Scientist: The target is the bacillithiol system redox-active protein YtxJ, from Bacteroidota.

Target sequence: MERLKNVRRTLMLSFLRNTDKPGQSTSAIPFEHPQSFEDLAGYLHLTGPVFIYKHSARCSVSLFAMKRLMLLDTAQNETWVYIDVVAQRPLSLALAEELNILHESPQLILLSEGNVLAHGSHHQVTETTVENWRKEFGFTQNKTDV

Starting minibinder: NSEELDALYSAVSRAIERFLDSEEDSAADDFVRSLYDIIERHQGDSPELRLAREIVRRLAEYVRRNQ

Structure prediction before any mutation:
């Protein structure tokens, strides 16, 4: 019983990370998966942009948000952090308290040098939102170009 | 259109919950069937609906391939 549910969760996560662009060398977003608040806190203070993505594996809005995010080419200076709000609920709530941002999912939070620059939730979690934030805050986008 | 997109999202959420929570060995086949039924029931022609249906179709194919 638990083994079947773990296999299914793993399959869904595998789908989320899968790129849907055949023939492209664009990689999936290289999400970091902190297991403790101490690990997470280490990312919050980085000088480069940090995107924290909160995901609910039971929610179709998160499914669609994730697949849209997977359309992005990531820049070398970006750090992407994944938090499962169901499986890692204490960590997700601790982050919301630390940043003083309402706990929501899907949710995307942009930080730089320990400061929250922007956040968005639900249908706002799209590749377009990320592209707009990159332009607004002046982050360099490295495009794979051939 | 917005109402149809919300209905599609809701139907997919219910299908995911059934898939993750099922005690049946047939859960993956049932999930795939549900996803195709959802696509057939939500044929609206907005960019958002077309993208959503394409994602649902790819999910169904992914689950089928990885059984």

Colleague: Every structure and every effect on binding here is a computational judgment of a modelled interface, not a measurement.

Scientist: The first step is R58I+V63Y. Binder R58 lies against target F15 and forms a salt bridge and a hydrogen bond with target D20, while V63 touches target L11. What happens?

Colleague: The pair is predicted to be very harmful, so the starting design remains the current lead. No reliable bound arrangement emerges. Losing the charge pairing or crowding target L11 could be responsible.

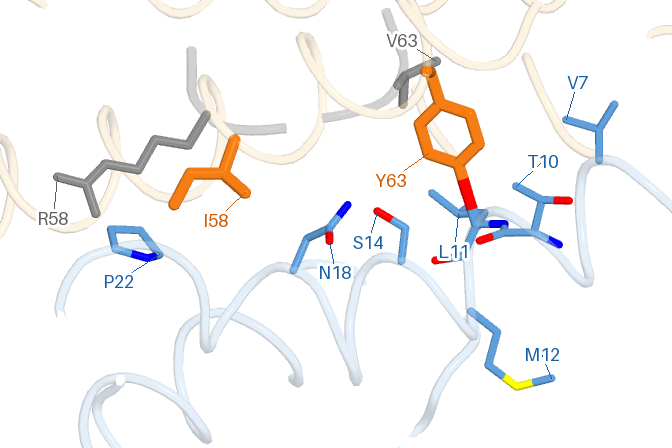
R58I+V63Y, with old side chains in gray, new ones in orange, and target residues including L11, M12 and S14 in blue. In every panel, a dashed line is a polar contact in that particular model; the text goes by what most predictions agree on, which may be fewer bonds.

Scientist: What about F19Y+L20Y, in helix 1? Binder F19 touches target R8 and M12, its backbone hydrogen-bonding to that arginine, and L20 meets target R8 and R9.

Colleague: This is predicted to be harmless, with no real gain, and is not kept. Y20 reaches target M12 and R58, but Y19 loses that methionine and binder E24 loses its backbone bond to target R8. The changes may cancel.

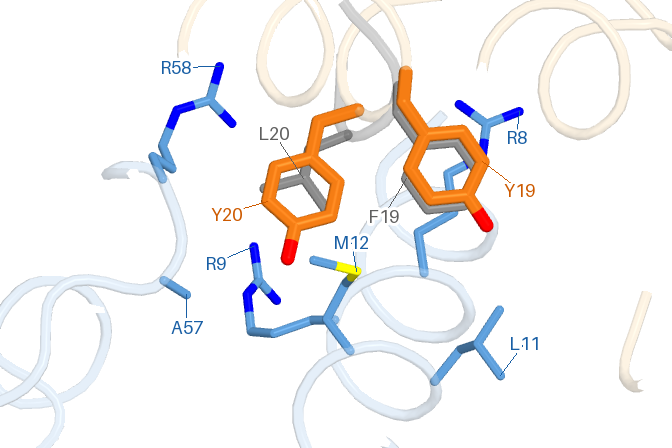
F19Y+L20Y beside target R8, R9, M12 and R58.

Scientist: And F19M+E24Q? Binder F19 and the loop residue E24 both bond to target R8 through their backbones.

Colleague: The prediction is strongly harmful. Both bonds survive, and M19 still touches target M12. Elsewhere, binder Y62 loses its hydrogen bond to target S14 while others form, so the contacts offer no clear explanation.

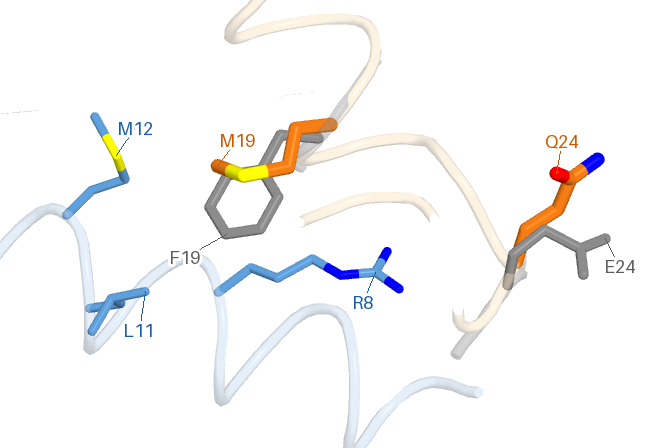
F19M+E24Q near target R8, L11 and M12.

Scientist: Next is F31L+L59M. Binder F31, in helix 2, touches target M12, and L59, in helix 3, touches target M12 and F15.

Colleague: That is predicted to be harmful. M59 adds target L63, but L31 has no lasting contact with the target. The smaller side chain may leave a gap beside target M12, though neither edit is tested alone.

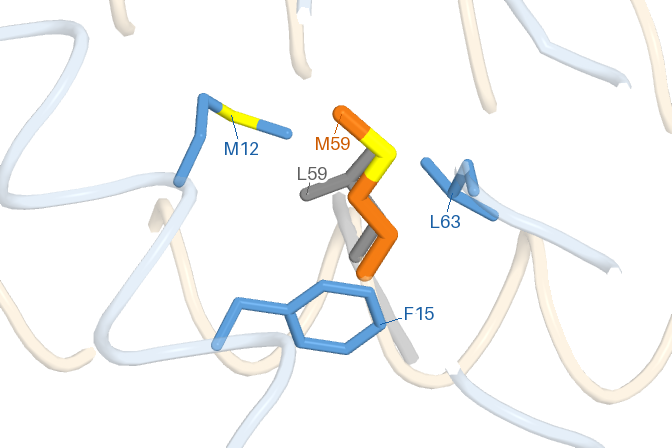
L59M among target M12, F15 and L63.

Scientist: How does L8F+I16F+L20F fare? Along helix 1, L8 touches target F64, I16 touches target M12, R58 and S60, and L20 touches target R8 and R9.

Colleague: Together they are predicted to be helpful, and this becomes the current lead. F16 nestles against target M12, C59, S60 and L63, while F20 spans target R8, R9, M12 and R58. F8 only grazes target F64. The rings at 16 and 20 plausibly fill the surface better, but the credit cannot be divided.

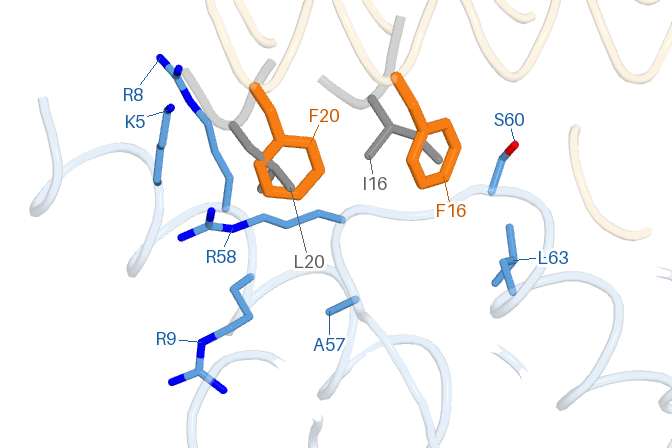
I16F+L20F with target R8, R9, R58, S60 and L63.

Scientist: From there, what does F19Y+F20Y do? Both binder rings touch target R8 and M12, and F20 also meets target R9 and R58.

Colleague: It is predicted to be severely harmful, leaving no convincing complex. The same tyrosines are tolerated in the starting design, so perhaps the new packing leaves less room for their hydroxyls.

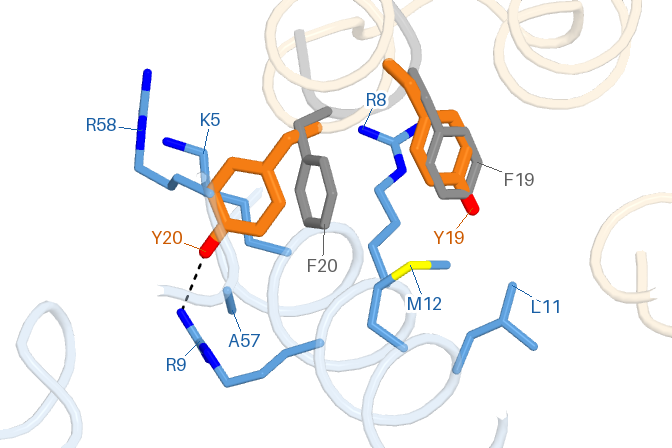
F19Y+F20Y near target R8, R9, M12 and R58.

Scientist: Consider L59M+Y62F. Binder L59 rests on target M12 and F15. Y62 touches target L11, S14, F15 and N18, hydrogen-bonding to the serine.

Colleague: Predicted binding suffers badly from this harmful pair. Both residues keep their neighbors, but F62 has no hydroxyl for target S14. That may matter, as may the more flexible methionine, which also appears in an earlier harmful step.

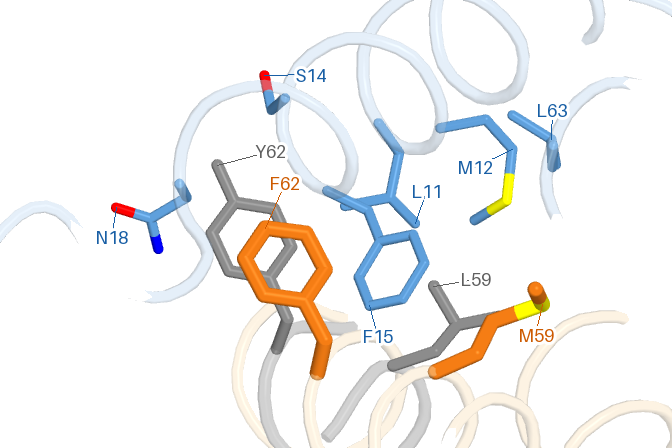
L59M+Y62F against target L11, M12, S14, F15 and N18.

Scientist: What of F16Q+E23L? Binder F16 sits against target M12, C59, S60 and L63, and E23, in the loop, touches target M1.

Colleague: These edits are predicted to be very harmful. The binder cannot be placed with confidence, possibly because polar glutamine is a poor substitute for a ring between hydrophobic side chains.

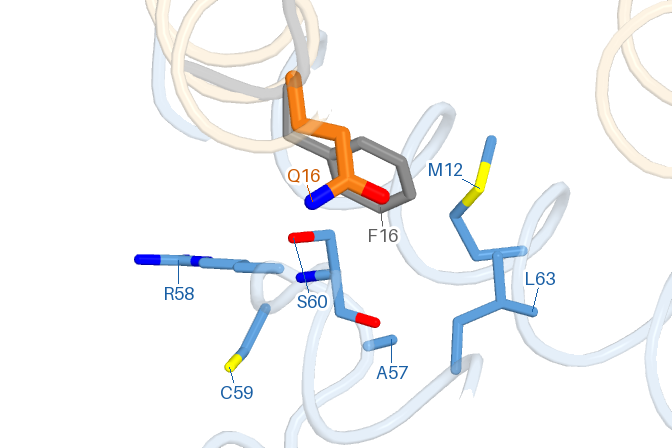
F16Q, laid onto the earlier design's pose, near target M12, C59, S60 and L63.

Scientist: And F19W+F20E+E23V? Binder F19 and F20 cover the patch around target R8 and M12, with E23 on target M1.

Colleague: Strongly harmful, by the prediction, and no dependable pose remains. Glutamate might seem suited to the nearby arginines, but it gives up a broad packing surface, which may be part of the cost.

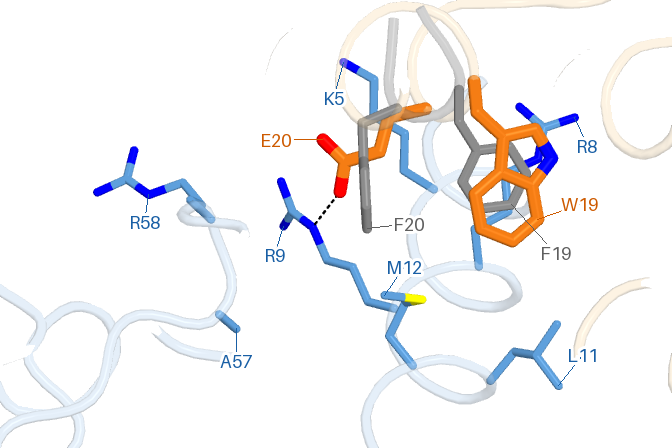
F19W+F20E beside target K5, R8, R9, M12 and R58.

Scientist: In helix 3 comes A52D+I55F. Binder A52 just brushes target F64, and I55 touches target L63, F64 and K67.

Colleague: This step is predicted to be helpful, and both edits join the current lead. D52 lies against target F64 and forms salt bridges with target K67 and R68. F55 keeps the isoleucine's partners and adds target F15 and T19. Complementary charge and wider hydrophobic coverage may both contribute.

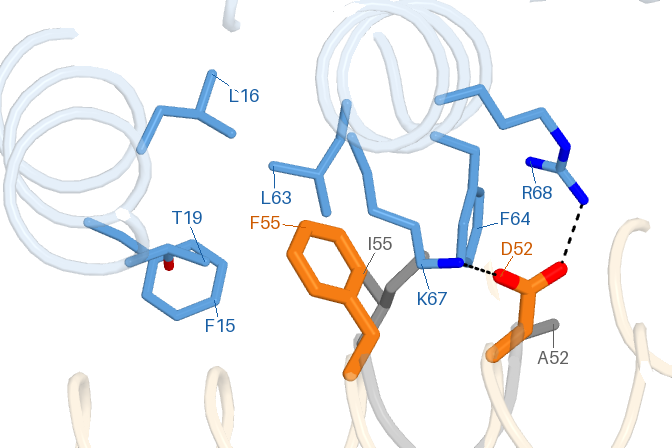
A52D+I55F with target F15, T19, L63, F64, K67 and R68.

Scientist: What follows from F16Y+F20E+A27L? Binder F16 touches target M12, C59, S60 and L63, F20 touches target R8, R9, M12, A57 and R58, and A27, in helix 2, skims target R8.

Colleague: The combination is predicted to be very harmful. Without a trustworthy complex, I can only suggest that added polarity disrupts the packing around target M12.

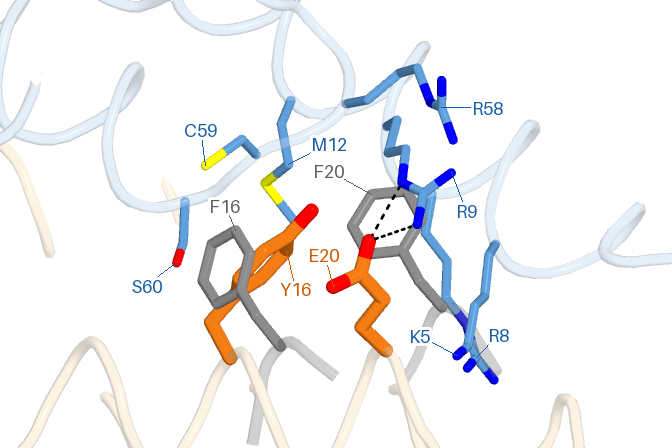
F16Y+F20E near target R8, R9, M12, R58, C59 and S60.

Scientist: How about F20Y+Y62F? Binder F20 lies among target M12, A57 and the arginines, while Y62 now hydrogen-bonds to target S14 and N18.

Colleague: A large harmful effect is predicted. Y20 gains target K5 and a backbone bond to target R8, but leaves target R9, M12 and A57. F62 keeps its packing and loses both hydrogen bonds. Either loss could account for it.

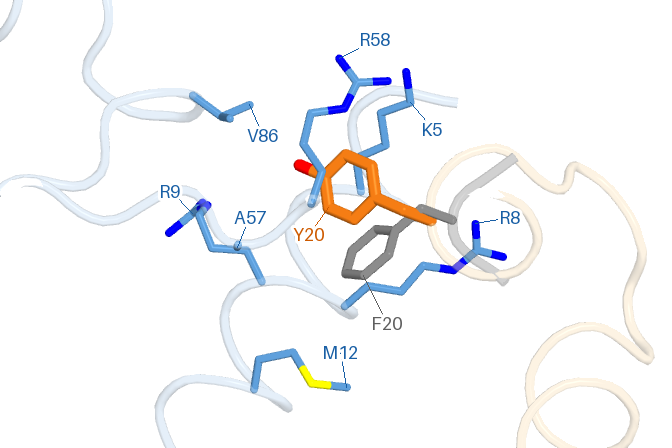
F20Y with target K5, R8, R9, M12, A57 and R58.

Scientist: Take F19W+F20E, with the loop unchanged. Binder F19 now touches just target R8, and F20 has the same neighbors as before.

Colleague: This too is predicted to be strongly harmful. W19 adds target L11 and M12, and E20 forms a salt bridge with target R9 but loses target M12, A57 and R58. The new charge pair apparently cannot replace that packing, although tryptophan may share the blame.

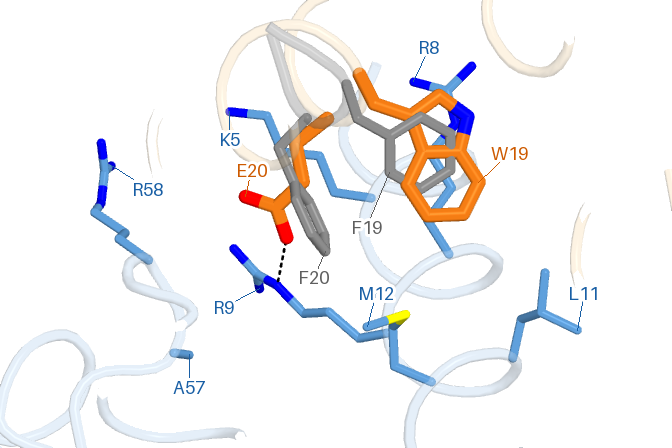
F19W+F20E among target K5, R8, R9, L11 and M12.

Scientist: Then F8I+F16N+L51D? Binder F8 and L51 scarcely reach target F64 and K67, respectively, while F16 contacts target M12, C59, S60 and L63.

Colleague: The set is predicted to be severely harmful. I8 and D51 stay marginal. N16 hydrogen-bonds to the backbone of target A57 and R58 but loses the ring's packing, probably a poor trade.

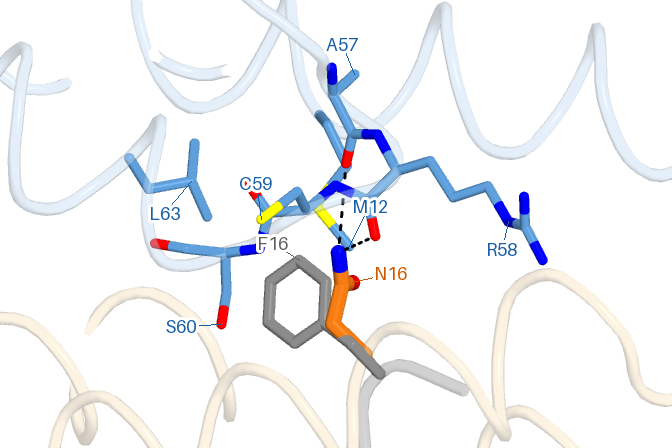
F16N beside target M12, A57, R58, C59, S60 and L63.

Scientist: What about F20I+D21I+L51F? Binder F20 sits among target M12 and the arginines, D21 forms a salt bridge with target K5, and L51 grazes target K67.

Colleague: The prediction is very harmful, with no credible docked structure. Branched isoleucine may fit worse than a flat ring at 20, and removing the salt bridge could add to the damage.

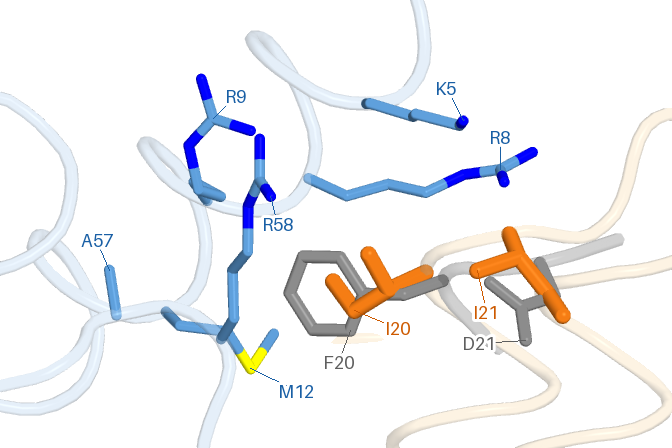
F20I+D21I near target K5, R8, R9, M12 and R58.

Scientist: And A7R+L51E? Binder A7, in helix 1, makes no consistent target contact, and L51 is only lightly on target K67.

Colleague: They are predicted to be helpful and enter the current lead. R7 still has no stable target partner, but E51 lies along target K67 and forms a salt bridge with it. Glutamate's extra length may allow what aspartate misses at 51, though an indirect effect of binder R7 remains possible.

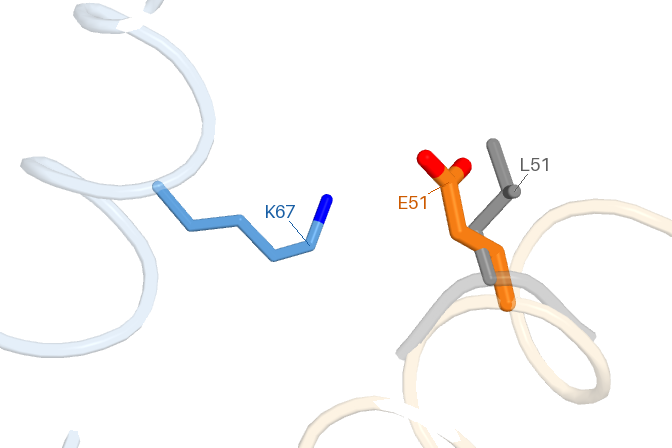
L51E beside target K67.

Scientist: How does F20Y+D52Y+L59W do? Binder F20 covers target M12 and its neighbors, D52 touches target F64 and pairs with target K67, and L59 meets target M12 and F15.

Colleague: It is predicted to be very harmful, and the binder finds no well-defined position. A lost charge pair and three larger side chains in occupied spaces are plausible causes.

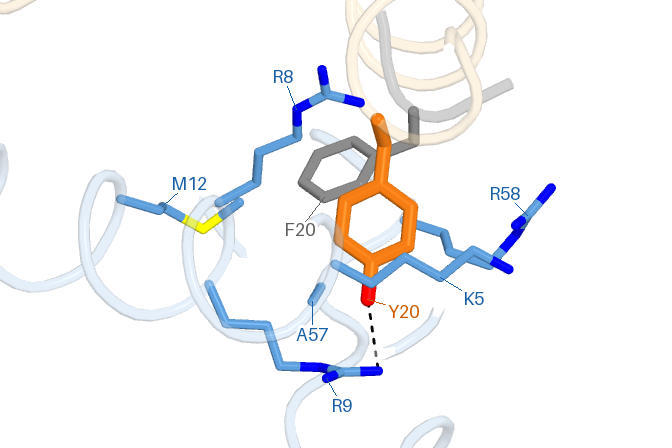
F20Y near target R8, R9, M12, A57 and R58.

Scientist: What happens with E23F+E48F? Binder E23 touches target M1, and E48, in helix 3, hardly reaches target R68.

Colleague: The pair is predicted to be harmless, and the current lead stands. F23 still touches target M1, while F48 has no persistent contact. These peripheral sites seem to offer a ring little to grip.

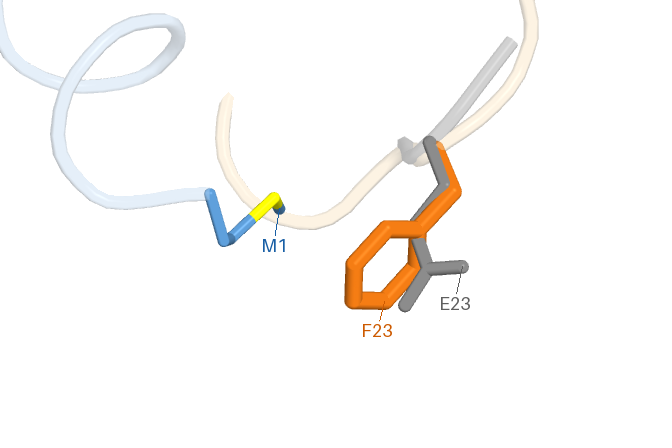
E23F beside target M1.

Scientist: Which design is best overall?

Colleague: The one carrying A7R+L8F+I16F+L20F+L51E+A52D+I55F. Its interface is modelled with confidence, and it is predicted to bind far better than the start.

Its sequence: NSEELDRFYSAVSRAFERFFDSEEDSAADDFVRSLYDIIERHQGDSPELREDREFVRRLAEYVRRNQ

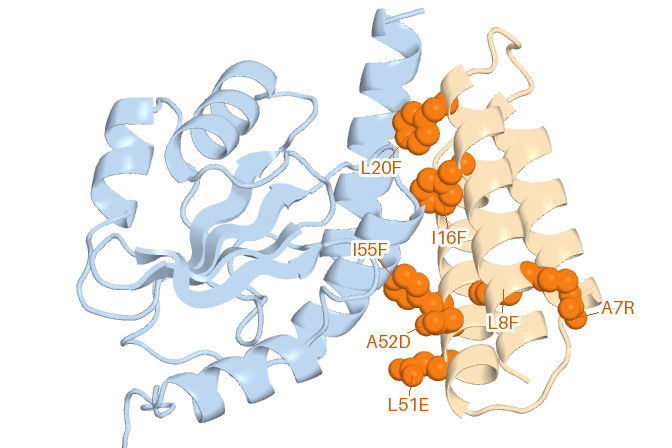
The whole final complex, with the target in pale blue, the binder in pale orange, and side chains that differ from the start as orange spheres.

Scientist: So what does this target want from a binder?

Colleague: The predictions favor phenylalanines at binder positions 16 and 20, around target M12, the A57 to C59 loop and the nearby arginines. The backbones of binder F19 and S22 hold target R8. In helix 3, they favor a ring at 55 spanning target F15, L63 and F64, with acidic E51 and D52 facing target K67. They also favor keeping binder L59 on target M12 and F15, R58 on target F15, V63 on target L11, and the Y62 hydroxyl for target S14.

Because the edits come in groups, these preferences are inferences. Still, every step that replaces binder F16 or F20 is predicted to be very harmful, even when new hydrogen bonds or a salt bridge appear. The predictions argue against trading those rings for polar or smaller residues, and favor placing negative charge beside the hydrophobic patch, where it can reach target K67 without sacrificing packing.